The target, a bacterial CheW-like domain-containing protein: MHSEELEIYPIDHRGKVYSIITATDMTFREVRGMLDWLAGQDAFPPSPDDGFPGSGKLFTCVIEGVVLEVDVQGFEVLVLRRSGPE

The starting binder, a 124-residue nanobody: QVQLVESGGGLVQAGDSLRLACAASGITSIIFEMGWFRQAPGKEREYIARIDLGTDNTYYADSVKGRYTISRDNAKNTAYLQMNSLKPEDTANYYCAAKAVSLSRGYLRISIYWGQGTQVTVSS

The two are predicted to dock like this:
Amino acid sequence: MHSEELEIYPIDHRGKVYSIITATDMTFREVRGMLDWLAGQDAFPPSPDDGFPGSGKLFTCVIEGVVLEVDVQGFEVLVLRRSGPE
Amino acid sequence: QVQLVESGGGLVQAGDSLRLACAASGITSIIFEMGWFRQAPGKEREYIARIDLGTDNTYYADSVKGRYTISRDNAKNTAYLQMNSLKPEDTANYYCAAKAVSLSRGYLRISIYWGQGTQVTVSS
């Protein structure tokens, strides 16, 4: 996999629609696992009444040995980096 | 480098409508969100509306719900703000903003760009 290109796509997760922004090659299962992990954190899911997001909330998400650096900008979830066992 | 240019401002009467446009150019990054803010003299900049370009979901501040509509034209990298039933309280300088993302050495970088503003004046 050579993900040197940005991808932006919607995903419906538990009744909320998020925009996923990534340059990593993530499976649908990995994205859903990330969103489930985030749901266990404060400030997720975001409120529809939030204004234009300023700085996002940064998370380091570890799932099955994969480390994701994630910037949550309201309903926009940016996967800044993906690293770990491959 | 992304540049944002607002247009469509002017002097109107209470009850009138206006449509603002925000055109993005110089795009070397991917824009994933566009929004509108306003600032009246002596007041802080106020968020108005935003559109998520990945989902086309829109969100509005309570102060403008039901009167303003944000939209976009994907082919032209342009966002619009339709403002209806204008009131003197809507008098302000209106700014477009865009969030963009780029890839640098395997890492995503987020930038926020602002336009110069377009004046909307609503008289009684």

The site combined strands bearing the target's hydrophobic Ile21, Leu78 and Leu80 and polar Gln73 and Glu76 with a loop running from Pro48 to Gly54. The nanobody's CDR3 lay against the strands, while framework and CDR residues gathered around target Phe52 in the loop. Numbering is sequential along each chain and follows no antibody scheme. All structures and outcomes here are computed predictions, unverified by experiment.

## Design 1: CDR2 and CDR3 together

As a result of p.Thr55Ile/p.Val101Leu/p.Ser102Phe/p.Ile110Val, predicted affinity fell relative to the parent, meaning the best design so far. Binder Thr55 had rested on target Pro10, Val17 and Ser19, and binder Val101 and Ile110 on target Leu78. The variant could not be placed reliably, and no single substitution can be blamed.

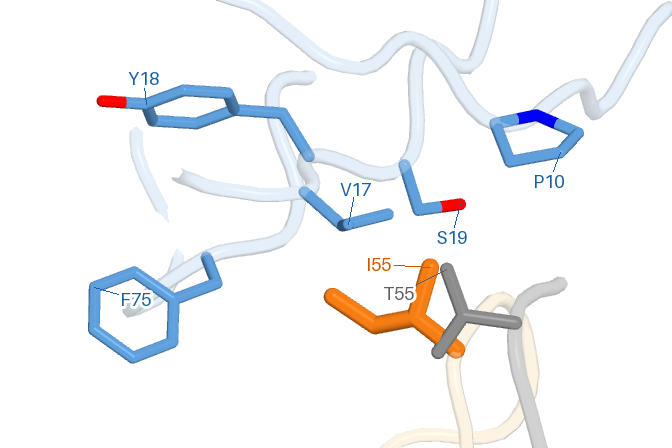
p.Thr55Ile near target Pro10, Val17 and Ser19, with the old side chain gray, the new one orange and target residues blue. These views use one predicted model apiece and draw its polar contacts as dashes; the text goes by what most predictions agree on, which may be fewer bonds.

## Design 2: A hydroxyl at 32

With p.Phe32Tyr in the binder, affinity was predicted to rise. The ring kept its contacts with target Ile21, Glu76 and Leu78, and a new hydrogen bond to target Gln73 probably helped. Binder Arg50 also gained a salt bridge to target Asp50. This design became the parent.

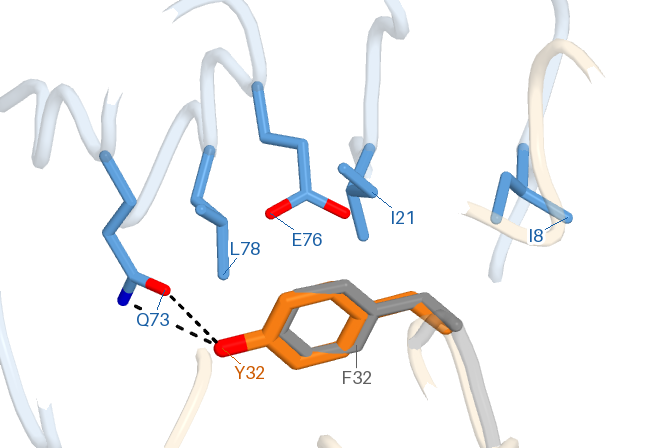
p.Phe32Tyr among target Ile21, Gln73, Glu76 and Leu78.

## Design 3: An amide at 101

Due to p.Val101Gln, the modelled interaction was badly undermined. The valine had leaned on target Ile21, a hydrophobic partner that may suit an amide poorly, although there was no dependable pose to confirm this.

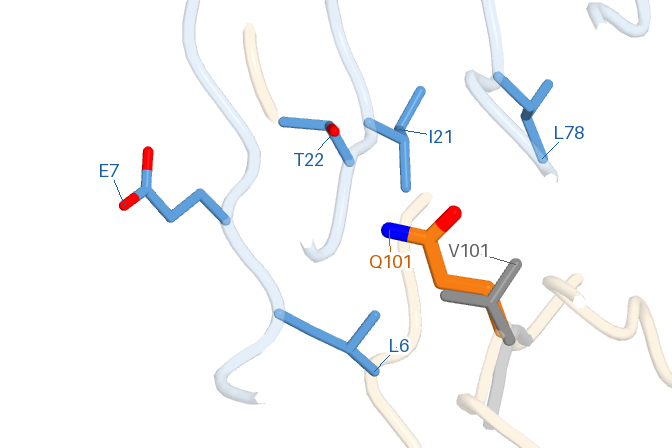
p.Val101Gln laid onto the parent's pose, near target Leu6, Ile21 and Leu78.

## Design 4: An amide at 108

Variant p.Leu108Gln showed a loss in predicted affinity. The leucine had nestled among target Leu6, Ile21, Ala23 and Leu80, pairing its backbone with that of Leu80. Glutamine hydrogen-bonded to the backbone of target Val79, apparently too little return for losing that pairing and some hydrophobic packing.

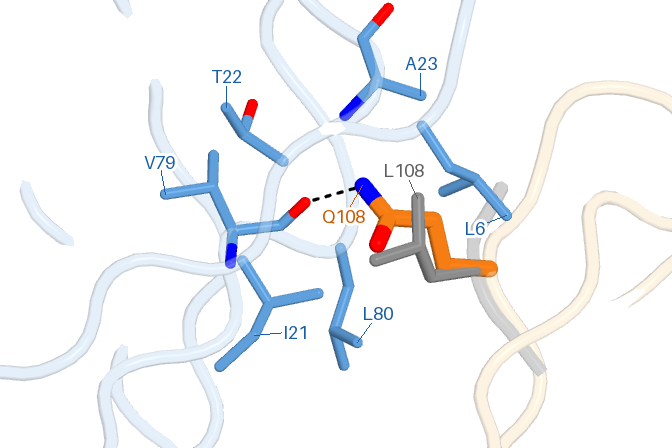
p.Leu108Gln among target Leu6, Ile21, Val79 and Leu80.

## Design 5: Proline at 50

The substitution p.Arg50Pro seemed to hurt predicted binding. Arginine had held the target loop through a salt bridge to Asp50 and hydrogen bonds to the backbone of Pro48 and Gly51. Proline, which has neither charge nor hydrogen-bond donor, kept only the contact with target Phe52.

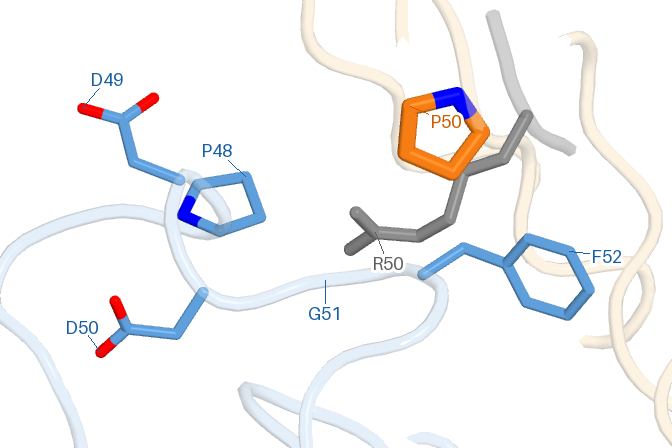
p.Arg50Pro beside the target loop from Pro48 to Phe52.

## Design 6: An acid at 54

With p.Gly54Glu, computed affinity was greatly diminished versus the parent. The glycine had grazed target Ile8, Tyr9, Pro10 and Ser19. Glutamate formed a salt bridge with target Arg29, but the binder shifted and its Tyr32 lost hold of target Gln73 and Leu78, probably outweighing the new bridge.

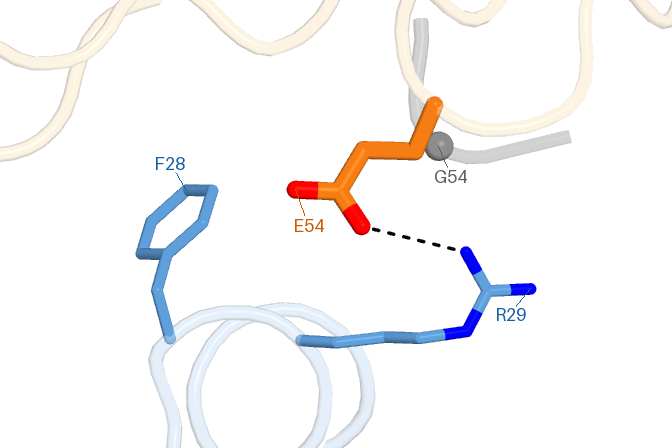
p.Gly54Glu near target Phe28 and Arg29, with the parent laid onto the new pose.

## Design 7: Arginine at 99

As a result of p.Lys99Arg, predicted affinity dropped. Lysine had hydrogen-bonded to target Gln73 and the backbone of Pro53. Arginine kept the first bond and added a salt bridge to target Glu76, but lost the second, suggesting that the geometry of this contact mattered as well as its charge.

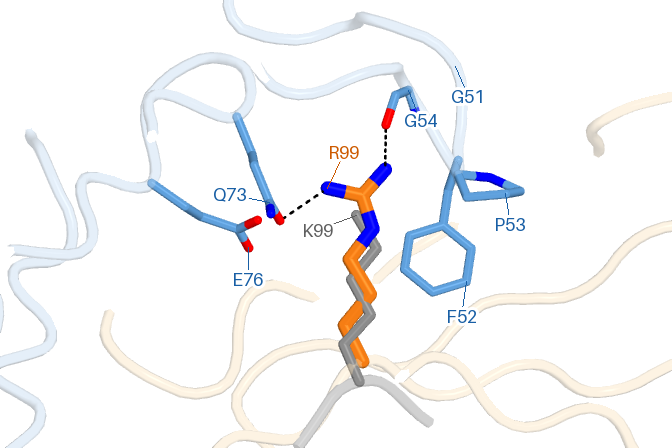
p.Lys99Arg among target Phe52, Pro53, Gln73 and Glu76.

## Design 8: Valine at 34

When the binder carried p.Met34Val, its expected affinity fell. Both residues only brushed target Phe52. This position usually faces a nanobody's core, so the effect may have been indirect: binder Arg50 traded its salt bridge with target Asp50 for a hydrogen bond to that residue's backbone.

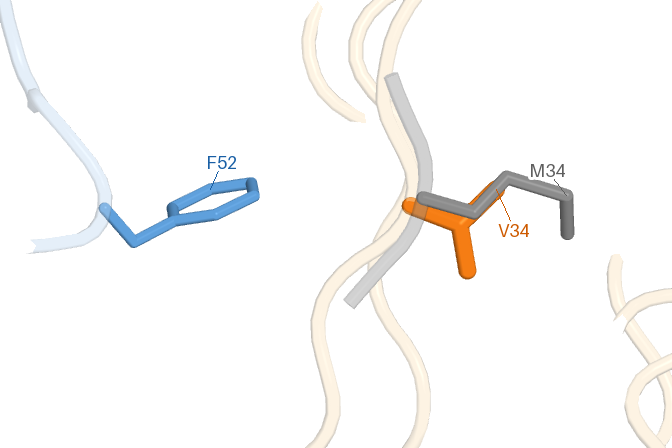
p.Met34Val near target Phe52.

## Design 9: Leucine at 50

Due to p.Arg50Leu, the predicted interaction was severely weakened. Leucine touched target Asp50 and Phe52 but made none of arginine's polar bonds, and binder Lys99 lost its bond to target Pro53. As with proline, packing alone appeared insufficient on this acidic loop.

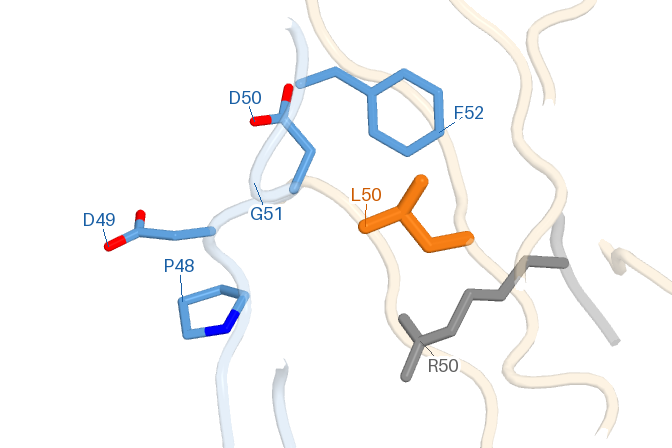
p.Arg50Leu beside target Pro48, Asp50, Gly51 and Phe52.

## Design 10: Charge reversal at 52

Variant p.Asp52Arg showed a large loss in computed affinity. The aspartate had sat near the like charge of target Glu76, yet arginine formed no salt bridge there. Binder Arg50 also lost its bridge to target Asp50, perhaps disturbed by a second bulky cation.

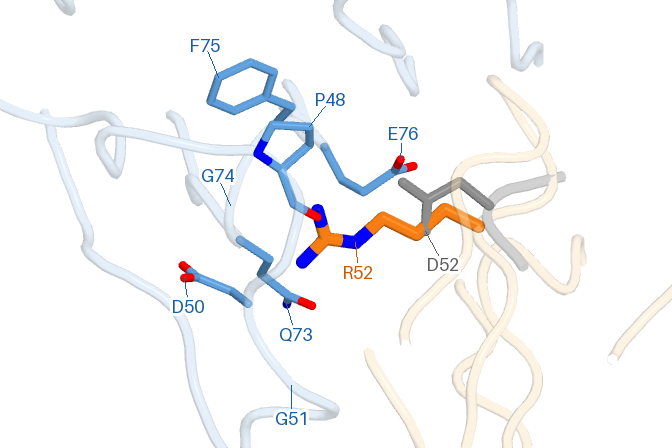
p.Asp52Arg near target Asp50, Gln73 and Glu76.

## Design 11: A ring at 106

In the prediction, p.Gly106Tyr appeared to hurt binding. Glycine and tyrosine both merely skimmed target Leu80 and Arg81, so the contacts did not explain the result.

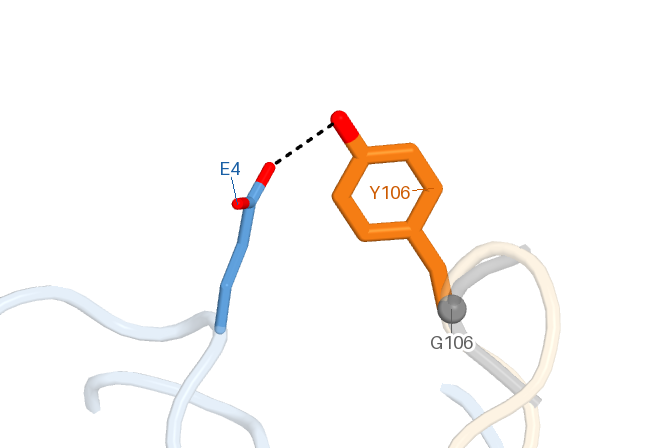
p.Gly106Tyr with target Glu4.

## Design 12: CDR1 and CDR3 together

With p.Tyr32Lys/p.Ala98Ser/p.Tyr107Phe/p.Leu108Ile, predicted affinity stood far below the parent's. No trustworthy pose emerged. Binder Tyr32 and Leu108 had both packed extensively against the strands, making their replacement a plausible cause, though the effects could not be separated.

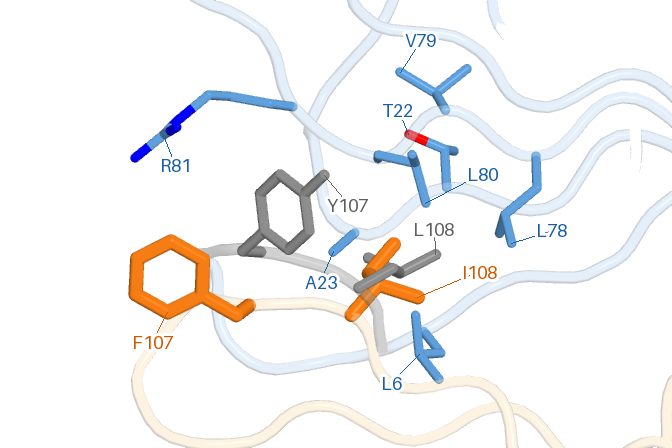
p.Tyr107Phe/p.Leu108Ile near target Leu6, Ala23, Leu80 and Arg81.

## Design 13: CDR1 and position 54

As a result of p.Tyr32Ile/p.Glu33His/p.Met34Ile/p.Gly54Val, modelled affinity declined. Binder His33 hydrogen-bonded to target Glu76, and binder Val54 settled against target Ile8, Tyr9, Pro10 and Ser19. However, binder Ile32 lacked tyrosine's contacts with target Ile21, Gln73 and Leu78, one possible cost among the combined changes.

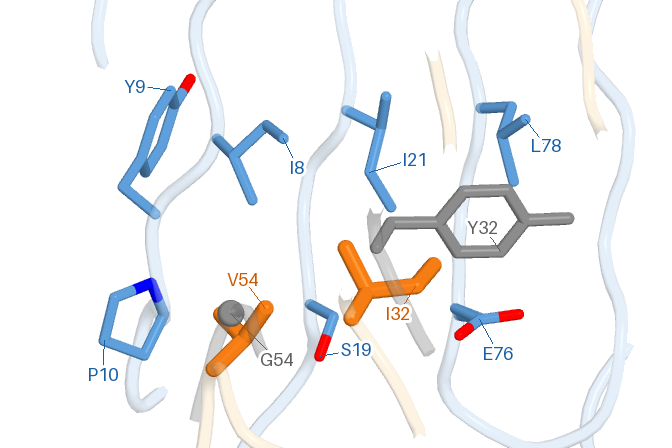
p.Tyr32Ile/p.Gly54Val near target Ile8, Pro10, Ser19 and Glu76.

## Design 14: A base at 54

With p.Gly54Arg in the binder, affinity was expected to fall. Arginine reached target Ile8, but binder Arg50 lost its bond to target Pro48, and binder Leu103 left target Leu6. Accommodating a side chain here may have unsettled other contacts.

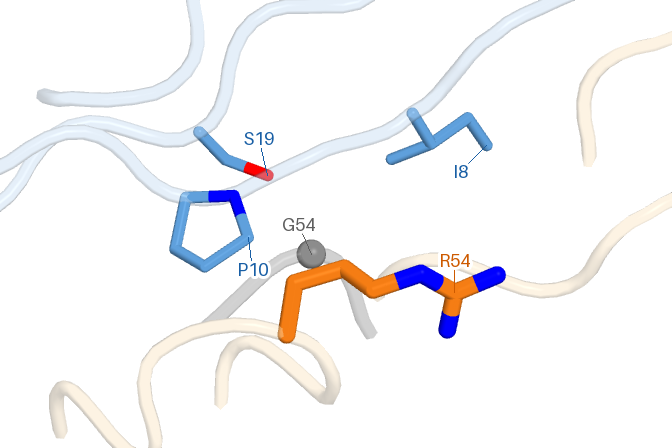
p.Gly54Arg beside target Ile8, Pro10 and Ser19.

## Design 15: Charges across the CDRs

Due to p.Glu33Ala/p.Arg50Lys/p.Ser104Arg/p.Tyr107Glu, the predicted interaction was reinforced. Binder Ala33 removed a negative charge beside target Glu76, while binder Lys50 formed salt bridges to both Asp50 and Glu76 of the target. Binder Arg104 and Glu107 made only glancing contacts, and binder Tyr32 lost its bond to target Gln73. Better charge matching was a likely explanation, but no substitution was tested alone. All four were carried into the new parent.

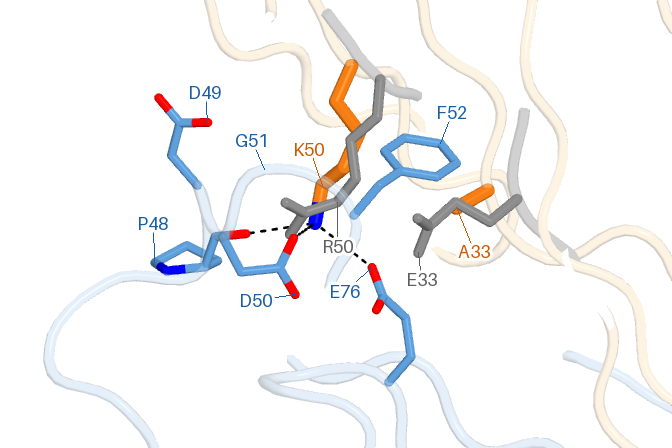
p.Glu33Ala/p.Arg50Lys near target Asp50, Phe52 and Glu76.

## Design 16: Threonines, an acid and a proline

Variant p.Gly54Thr/p.Asn57Asp/p.Ser102Thr/p.Leu103Pro showed a steep loss in predicted affinity. Binder Thr54 added packing but lacked glycine's backbone hydrogen bond to target Ser19. Binder Pro103 no longer reached target Leu80, and binder Lys50 lost its bridge to target Glu76. Any of these could have contributed.

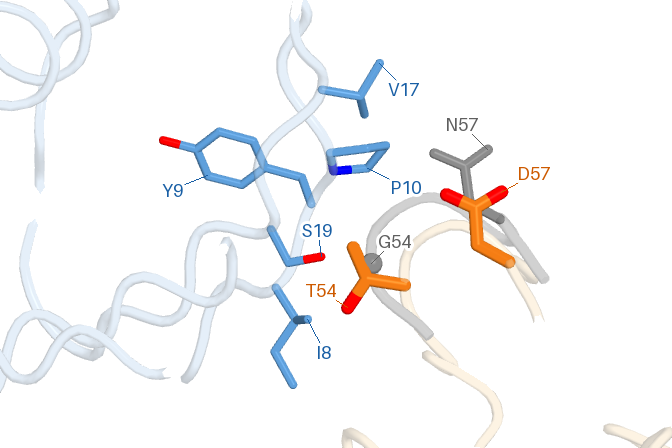
p.Gly54Thr/p.Asn57Asp near target Ile8, Pro10, Val17 and Ser19.

## What the predictions favored

Design 15 was the best overall, with a confidently modelled interface and far better predicted binding than the start. It carried p.Phe32Tyr/p.Glu33Ala/p.Arg50Lys/p.Ser104Arg/p.Tyr107Glu.

Its sequence: QVQLVESGGGLVQAGDSLRLACAASGITSIIYAMGWFRQAPGKEREYIAKIDLGTDNTYYADSVKGRYTISRDNAKNTAYLQMNSLKPEDTANYYCAAKAVSLRRGELRISIYWGQGTQVTVSS

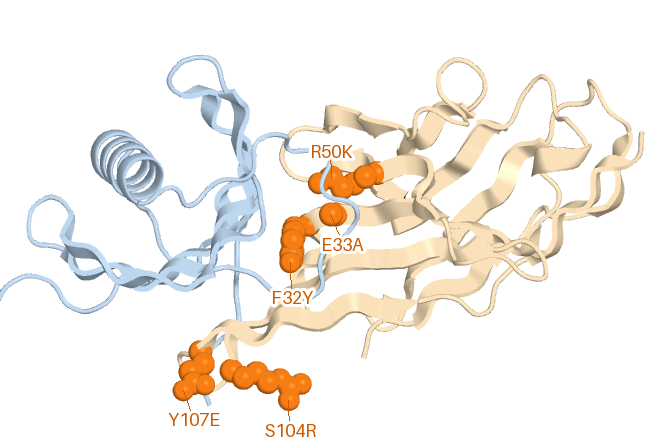
The final complex, with the target pale blue, the binder pale orange and side chains that differ from the start as orange spheres.

At the target's acidic loop, the predictions favored a positive hydrogen-bond donor at binder position 50 and lysine over arginine at 99, with binder Phe37 and Ala97 helping to enclose target Phe52. A small neutral residue at binder position 33 may suit neighboring target Glu76, though that evidence came from a combined change.

On the strands and nearby target Leu6, they favored tyrosine at binder position 32 and a hydrophobic CDR3 face of Val101, Leu103, Leu108 and Ile110, with the most direct support for Val101 and Leu108.

They argued against amides at those two binder positions, nonpolar residues at 50, arginine at 52, valine at 34 and bulky replacements for Gly54 or Gly106. An added salt bridge or extra packing was often not enough when existing contacts were lost in exchange.